Engineer: The target is an extradiol ring-cleavage dioxygenase LigAB LigA subunit domain-containing protein from Comamonadaceae, or possibly one domain of it: MNAIKQAKNHIAKNPFTESAKTFADLVLSLESQEPFRLERLYELDLGDFDLALAMLKEWRLERYYAGKAKLYDFALQLNQLDTTTAQPAETAPTR

The starting binder is a 122-residue nanobody: QVQLAESGGGLVQAGGSLRLSCAASGRGFRLNLMGWFRQAPGKERDFVAGIVFSNNKLYYADSVKGRFTITRDNYKNTLYLQMDSLKPEDTAVYYCKGLYVPDGELFAEFVWGQGTLVTVSS

Modelled complex:
Amino acid sequence: MNAIKQAKNHIAKNPFTESAKTFADLVLSLESQEPFRLERLYELDLGDFDLALAMLKEWRLERYYAGKAKLYDFALQLNQLDTTTAQPAETAPTR
Amino acid sequence: QVQLAESGGGLVQAGGSLRLSCAASGRGFRLNLMGWFRQAPGKERDFVAGIVFSNNKLYYADSVKGRFTITRDNYKNTLYLQMDSLKPEDTAVYYCKGLYVPDGELFAEFVWGQGTLVTVSS
């Protein structure tokens, strides 16, 4: 199963939970250079913790995967209603 | 900096109705979602219902579908929970929860209201 897709579905299923916010913030920090406090992962239940680790592994291993952009954009929309230029750092192959 | 204020709780007979309100106040923020949670004595806070403002998607816990209805006013800073066909099991303190983004920030923040007590007698 694709952990990046599963993380997106997890957030979308109920975005009102602390777990969903933890995933959204983690995803935003991966490409935005915002610090993320690792202690937040240890507040997740074990199943959500395992999903977060699997997502991080996939994020590191996948250089160009449309699912990463989709998850990032979804997390960004949940945290900000009006963004025009937010992009993952790896979207431009010329650099 | 953002404050949520719940109102509308009280005592009601089983089968009755109540309408809860949650008013958001403060400056320099945008609300991304708002929702209702409830906490019965000796239990954790459980999700009840909510709305995501960016796409107007409504969410309901299975235990309240068909009985509770989320609405918001045209000013976008007040959320209502219409509770119909109330049961003794609905007795709880109801909390409003909001997710807002302070101006200039990337990460959103949750905020809770102080709660309003709903008691449903049999």
């Amino acid at each position: 199963m694709n952990a990046i897709k599963q993380a997106k579905n997890h957030i979308a299923k109920n975005p009102f939970t602390e777990s969903a916010k933890t995933f959204a913030d983690l995803v935003l920090s991966l490409e935005s250079q915002e610090p993320f406090r690792l202690e937040r992962l240890y507040e997740l239940d074990l199943g959500d913790f395992d999903l977060a680790l699997a997502m991080l592994k996939e994020w590191r291993l996948e250089r160009y995967y449309a699912g990463k952009a989709k998850l990032y954009d979804f997390a960004l929309q949940l945290n900000q209603l009006d963004t025009t230029t937010a992009q993952p750092a790896e979207t431009a192959p010329t650099r | 900096q953002v404050q949520l204020a719940e109102s509308g709780g009280g005592l009601v007979q089983a089968g009755g109705s109540l309408r809860l309100s949650c008013a958001a106040s403060g400056r320099g923020f945008r609300l991304n979602l708002m929702g209702w949670f409830r906490q019965a004595p000796g239990k954790e806070r459980d999700f009840v219902a909510g709305i995501v403002f960016s796409n107007n998607k409504l969410y309901y816990a299975d235990s309240v579908k068909g009985r509770f209805t989320i609405t918001r006013d045209n000013y976008k800073n007040t959320l209502y929970l219409q509770m119909d066909s109330l049961k003794p099991e609905d007795t709880a303190v109801y909390y409003c929860k909001g997710l807002y983004v302070p101006d200039g920030e990337l990460f959103a923040e949750f905020v809770w209201g102080q709660g309003t007590l709903v008691t449903v007698s049999s």

Where does it sit?

Analyst: Numbering runs sequentially along each chain, not by an antibody scheme. Target Phe16, on a loop, is surrounded by binder Leu33, Phe37, Phe47, Val52, Tyr59 and Phe110. Binder Lys97 hydrogen-bonds to its backbone and forms a salt bridge with target Glu18. CDR3 follows the target helix bearing Lys21, Asp25 and Leu28, and joins CDR1 in reaching target Asn79. All structures and binding outcomes here are computed, with no measured affinities behind them.

Engineer: Call the best design so far the parent. Does N32L with L33Q sacrifice binding strength?

Analyst: Yes, predicted strength drops, so the parent stays. In CDR1, Asn32 hydrogen-bonds to the backbone of target Leu78, while Leu33 rests against target Pro15 and Phe16. The mutant cannot be placed reliably. A polar glutamine may suit those nonpolar rings poorly, but this pair alone cannot assign blame.

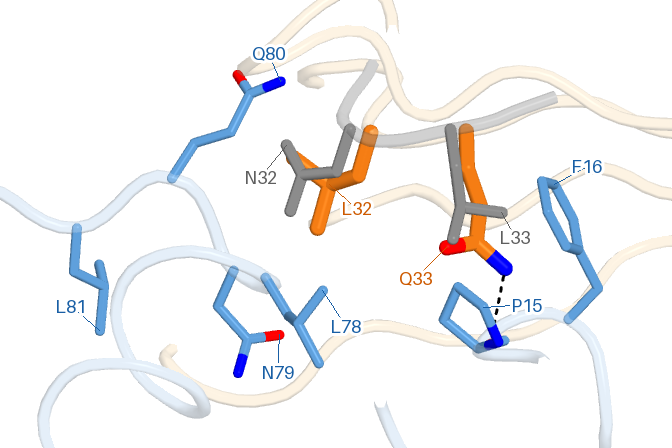
N32L and L33Q near target Pro15, Phe16, Leu78 and Asn79, with old side chains gray, new ones orange and target residues blue. In every panel, a dashed line is a polar contact in that particular model; the text counts only contacts that most of the models share.

Engineer: Is binding enhanced by N32K with G35M?

Analyst: No, it is predicted to be greatly diminished, with no dependable pose. Lysine puts a long, charged chain where binder Asn32 meets target Leu78 and Asn79. Binder Gly35 only grazes target Phe16, so methionine may take space the ring needs. Either swap could be responsible.

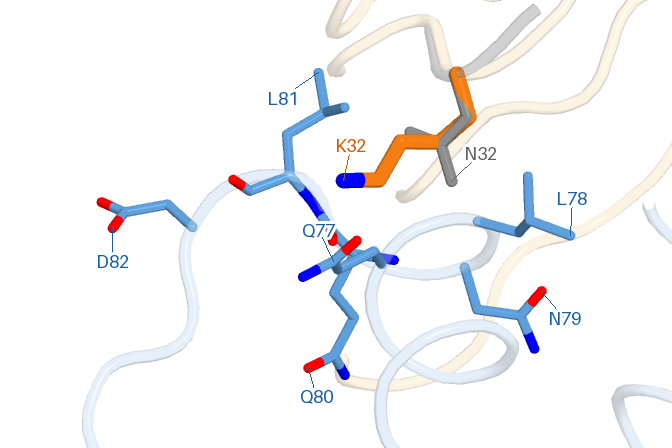
N32K laid onto the parent's pose, near target Leu78, Asn79 and Gln80.

Engineer: Quick question: do G50S and F107V make it bind better?

Analyst: No, it is expected to bind far worse. Binder Gly50 also sits at the edge of target Phe16, while binder Phe107 lies across target Asp25, Leu28 and Glu34. Serine may crowd the first patch and valine may cover too little of the second, but the mutant's placement is too uncertain to tell.

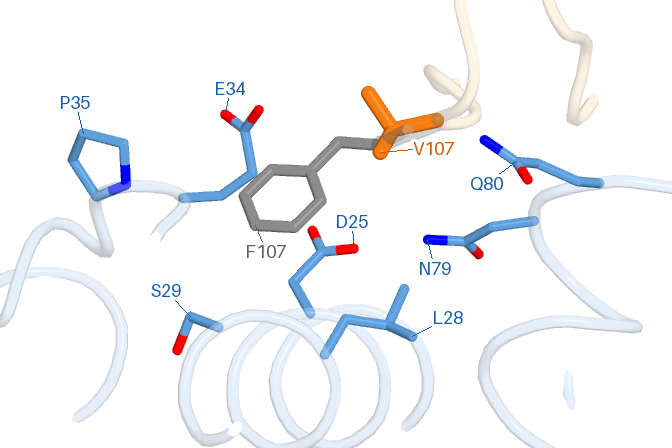
F107V laid onto the parent's pose, near target Asp25, Leu28 and Glu34.

Engineer: How's binding affected by Y59W with F110Q?

Analyst: Very negatively in the prediction, and no reliable pose emerges. Binder Tyr59 hydrogen-bonds to the backbone of target Ala12 and contacts Lys13, Pro15 and Phe16. Binder Phe110 covers target Phe16, Thr17, Glu18 and Lys21. Tryptophan lacks the hydroxyl and glutamine lacks the ring, so either side of this aromatic enclosure may suffer.

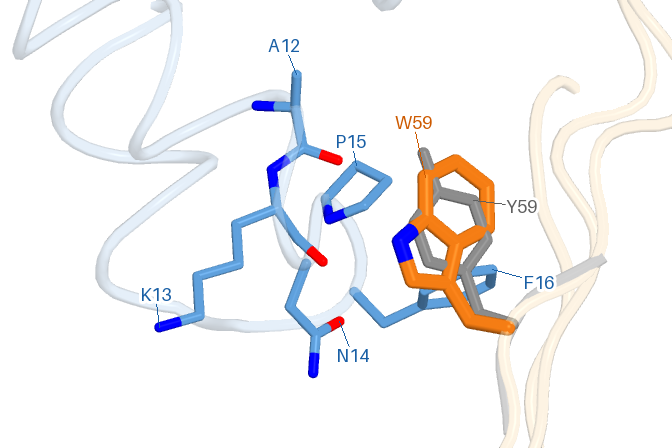
Y59W laid onto the parent's pose, beside target Ala12 through Phe16.

Engineer: Does G35R alone sacrifice strength?

Analyst: Yes, a great deal of predicted strength is lost, along with any trustworthy placement. Glycine hardly contacts target Phe16, so its value probably lies in the room it leaves. Arginine would force both bulk and charge into a nonpolar pocket.

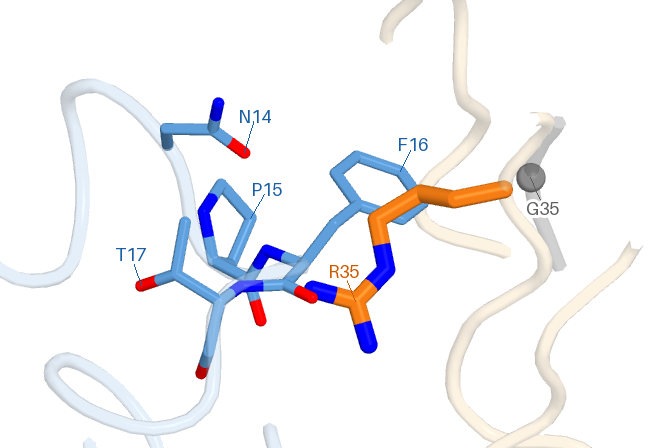
G35R laid onto the parent's pose, beside target Asn14 through Thr17.

Engineer: Is binding enhanced by F107L?

Analyst: No, computed binding is essentially unaltered, and the parent keeps Phe107. Leucine only brushes target Asp25, Leu28 and Glu34, which the ring presses against. The pose shifts, so binder Leu99 gains target Leu78 while binder Asn32 and Val101 lose their packing against target Asn79. These changes may offset each other, and the ring appears dispensable.

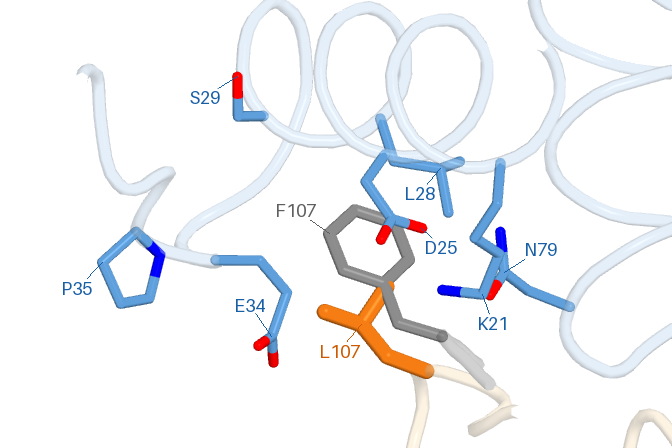
F107L near target Lys21, Asp25, Leu28, Glu34 and Asn79.

Engineer: Do Y59V and F110R make it bind better?

Analyst: No, modelled binding is far worse, with no credible pose. Valine cannot supply the tyrosine's hydrogen bond to target Ala12. Arginine could in principle pair with target Glu18, but it would also lie near target Lys21 and Phe16. Removing both rings probably dismantles the pocket, though their shares cannot be separated.

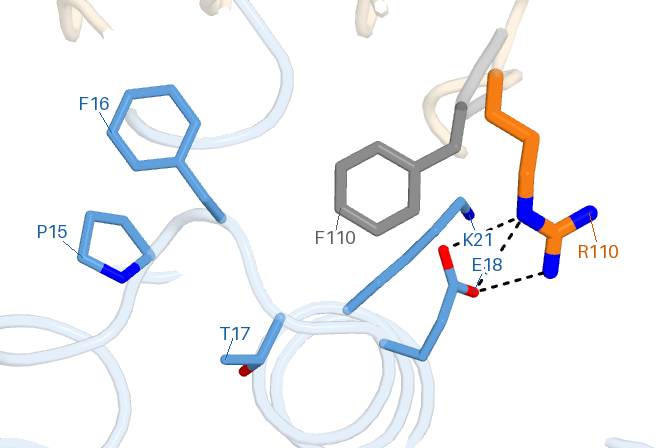
F110R near target Phe16, Glu18 and Lys21.

Engineer: How's binding affected by L106F with F110L?

Analyst: Negatively, by prediction. Binder Leu106 fits against target Leu28 and Glu34, where phenylalanine may be too bulky, and leucine at 110 may cover target Phe16 less fully. The mutant's contacts are uncertain, but simply keeping both positions hydrophobic seems insufficient.

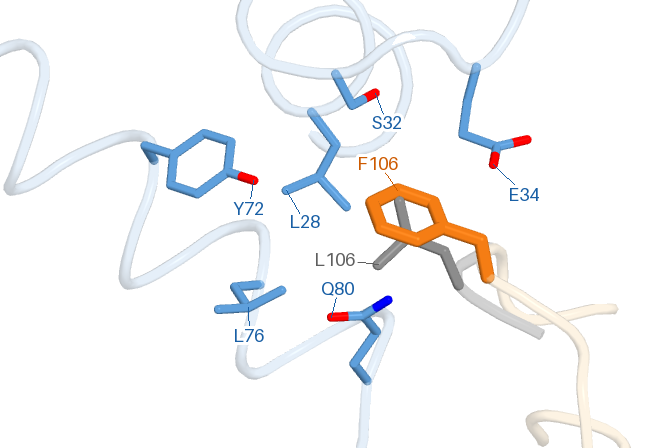
L106F near target Leu28, Ser32, Glu34 and Tyr72.

Engineer: Does V101K with P102L sacrifice strength?

Analyst: No, predicted strength improves, and this mutant becomes the parent. Binder Val101 merely rests on target Asn79, whereas Lys101 hydrogen-bonds to the backbones of target Asn79 and Gln80. The pose shifts, adding a backbone hydrogen bond from binder Arg30 to target Gln80 and bringing binder Leu106 against target Leu81. Neither residue at 102 makes steady contact, but removing proline could reshape CDR3, so the credit belongs to the pair.

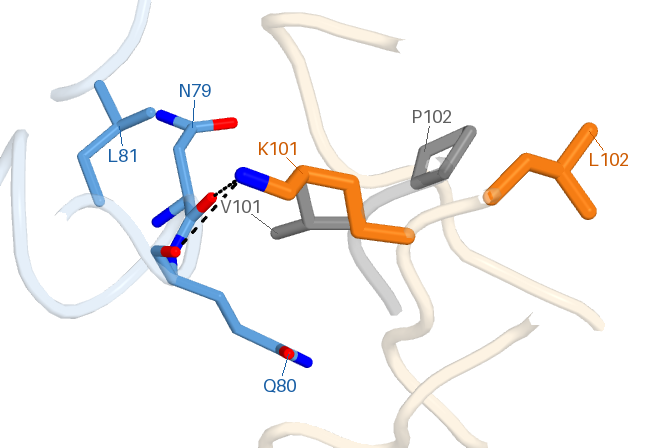
V101K and P102L near target Asn79, Gln80 and Leu81.

Engineer: Is binding enhanced by L99F with F110Y?

Analyst: No, it is sharply diminished in the prediction. Binder Leu99 touches target Lys21 and Leu78, and phenylalanine trades Leu78 for Phe16. Binder Tyr110 gains a hydrogen bond to target Glu18 but stops packing against Phe16. As the pose moves, binder Arg30 and Lys101 lose their new hydrogen bonds, and those losses plausibly outweigh the gains.

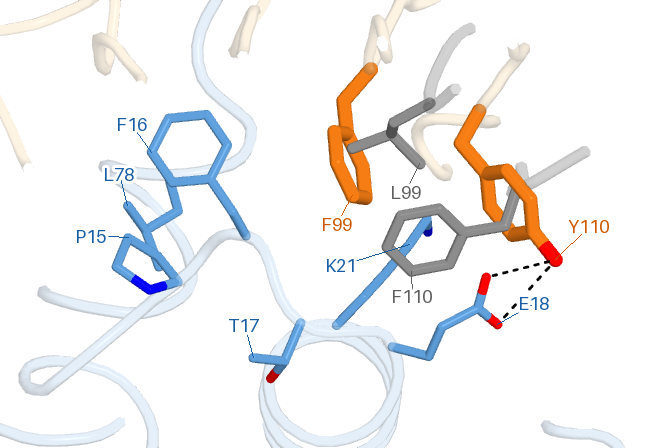
L99F and F110Y near target Phe16, Glu18, Lys21 and Leu78.

Engineer: Do L99K and A108G make it bind better?

Analyst: Yes, computed binding goes up, and both swaps join the parent. Binder Lys99 still lies against target Lys21, and exchanges the Leu78 contact for a hydrogen bond to target Asn79. Lysine's nonpolar stem and polar tip may suit that double role. Binder Gly108 keeps alanine's backbone hydrogen bond to target Lys21 but not the one to Asn79. The pose shifts with other gains and losses, so neither swap can claim the result.

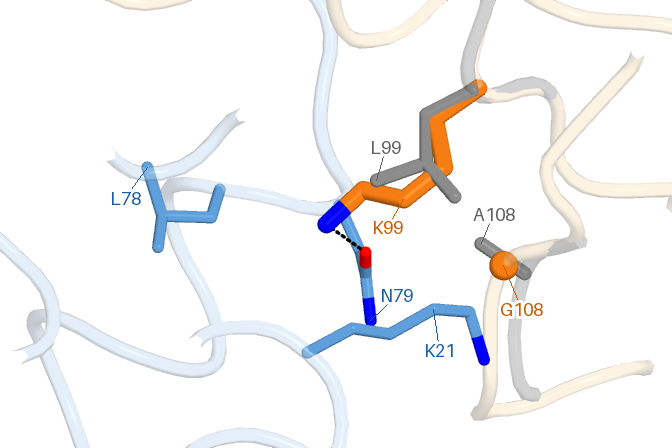
L99K and A108G near target Lys21, Leu78 and Asn79, with the old binder laid onto the new pose.

Engineer: How's binding affected by G50S with S54T?

Analyst: Very negatively, the prediction says, leaving no reliable pose. Binder Ser54 hydrogen-bonds to the backbone of target Gln77, and threonine's extra methyl might disturb that fit. G50S has now appeared in two severe declines, which suggests crowding near target Phe16, though neither mutant isolates it.

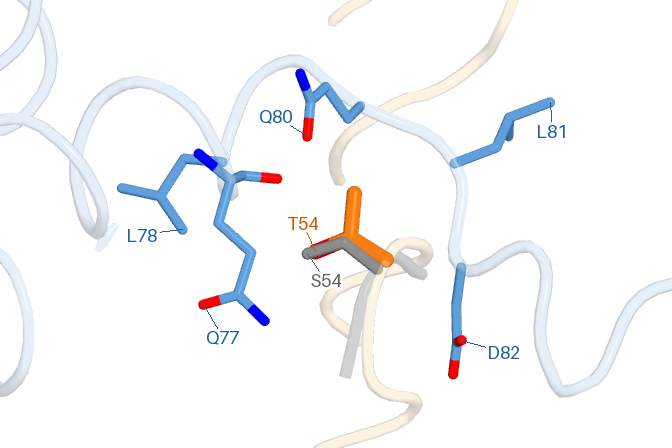
S54T laid onto the parent's pose, near target Gln77, Leu78 and Gln80.

Engineer: Does N32L by itself sacrifice strength?

Analyst: No, predicted strength improves, and the swap is carried forward. In this parent, Asn32 contacts target Leu78 and hydrogen-bonds to the backbone of target Asn79. Leucine gives up that bond and nestles against target Asn79 and Gln80. Binder Leu31 gains a backbone hydrogen bond to target Gln80, and binder Arg30 packs there too, so CDR1 may be seated better. That casts suspicion on L33Q in the earlier pair, although the parent has since changed.

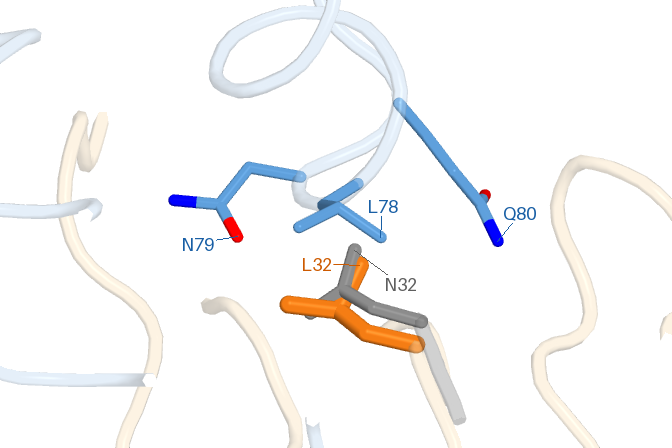
N32L beside target Leu78, Asn79 and Gln80.

Engineer: Is binding enhanced by S54Y with G108D?

Analyst: No, expected binding is greatly diminished, and the mutant cannot be placed with confidence. Tyrosine may be too large where binder Ser54 meets target Gln77. Aspartate looks complementary to target Lys21, but binder Gly108 holds that residue through its backbone, and a charged side chain might disrupt the geometry.

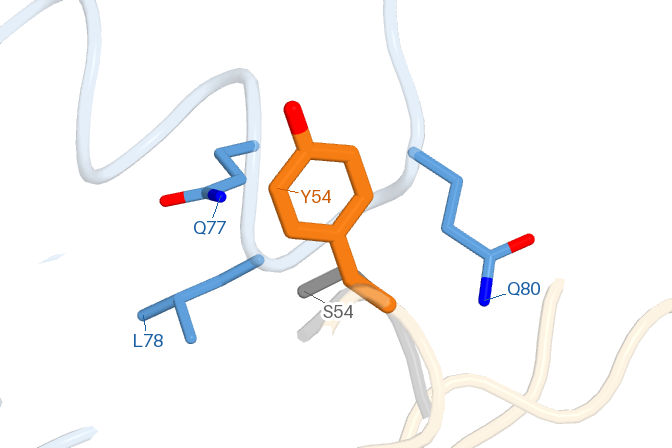
S54Y laid onto the parent's pose, near target Gln77, Leu78 and Gln80.

Engineer: Do Y59H and F110Y make it bind better?

Analyst: No, it is predicted to bind far worse. Binder His59 keeps the hydrogen bond to target Ala12 but loses Lys13. Binder Tyr110 hydrogen-bonds to the target backbone from Pro15 to Thr17, yet again gives up packing against Phe16. Contacts with target Gln80 and Leu81 also disappear. The extra hydrogen bonds apparently fail to compensate.

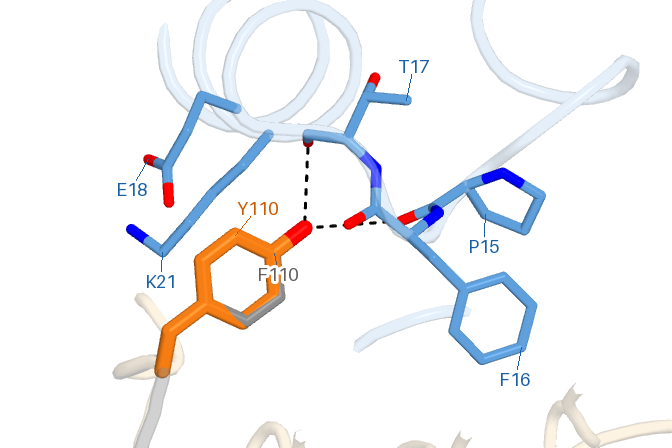
F110Y near target Pro15 through Glu18 and Lys21, with the old binder laid onto the new pose.

Engineer: How's binding affected by K101V?

Analyst: Very negatively, as computed, so Lys101 stays. It lies against target Asn79 and Leu81, whereas valine scarcely reaches Asn79. Binder Arg30 and Leu31 lose contacts with target Gln80, and binder Val52 loses target Phe16. This reversal isolates position 101 and suggests that lysine's reach helps hold the wider interface together.

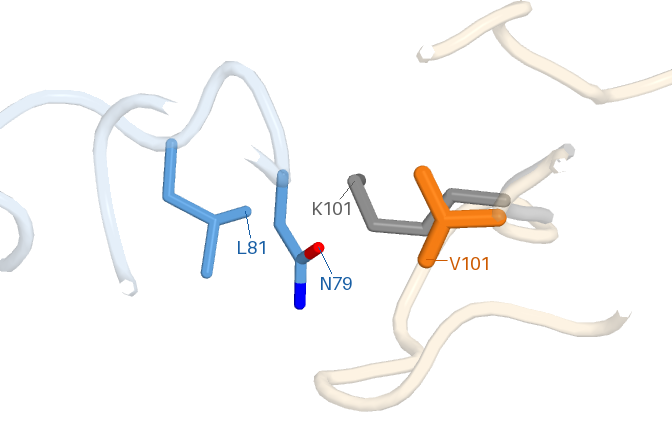
K101V beside target Asn79 and Leu81.

Engineer: Which design is best overall?

Analyst: The one carrying N32L, L99K, V101K, P102L and A108G. Its interface is confidently modelled, and it is predicted to bind far better than the start: QVQLAESGGGLVQAGGSLRLSCAASGRGFRLLLMGWFRQAPGKERDFVAGIVFSNNKLYYADSVKGRFTITRDNYKNTLYLQMDSLKPEDTAVYYCKGKYKLDGELFGEFVWGQGTLVTVSS

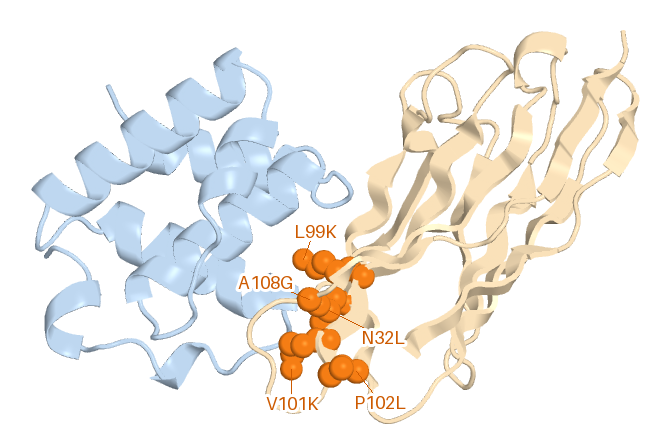
The whole final complex, with the target pale blue, the binder pale orange and side chains that differ from the start as orange spheres.

Engineer: What does this target want from a binder?

Analyst: The predictions favor a roomy, nonpolar pocket for target Phe16, lined by binder Leu33, Phe37, Phe47, Val52, Tyr59 and Phe110, with glycines at 35 and 50 and Lys97 paired with target Glu18. Near target Leu28, they favor keeping binder Leu106 and accept phenylalanine or leucine at 107.

The predicted gains cluster around target Asn79 through Leu81, with leucine at binder position 32 and long lysines at 99 and 101, accompanied by Leu102 and Gly108. Small Ser54 serves target Gln77.

The predictions argue against bulk at binder position 35, a short valine at 101, and trading packing on target Phe16 for hydrogen bonds. Enlarging binder positions 50 or 54, or replacing Tyr59 or Phe110, also looks unfavorable, though that evidence comes only from paired swaps.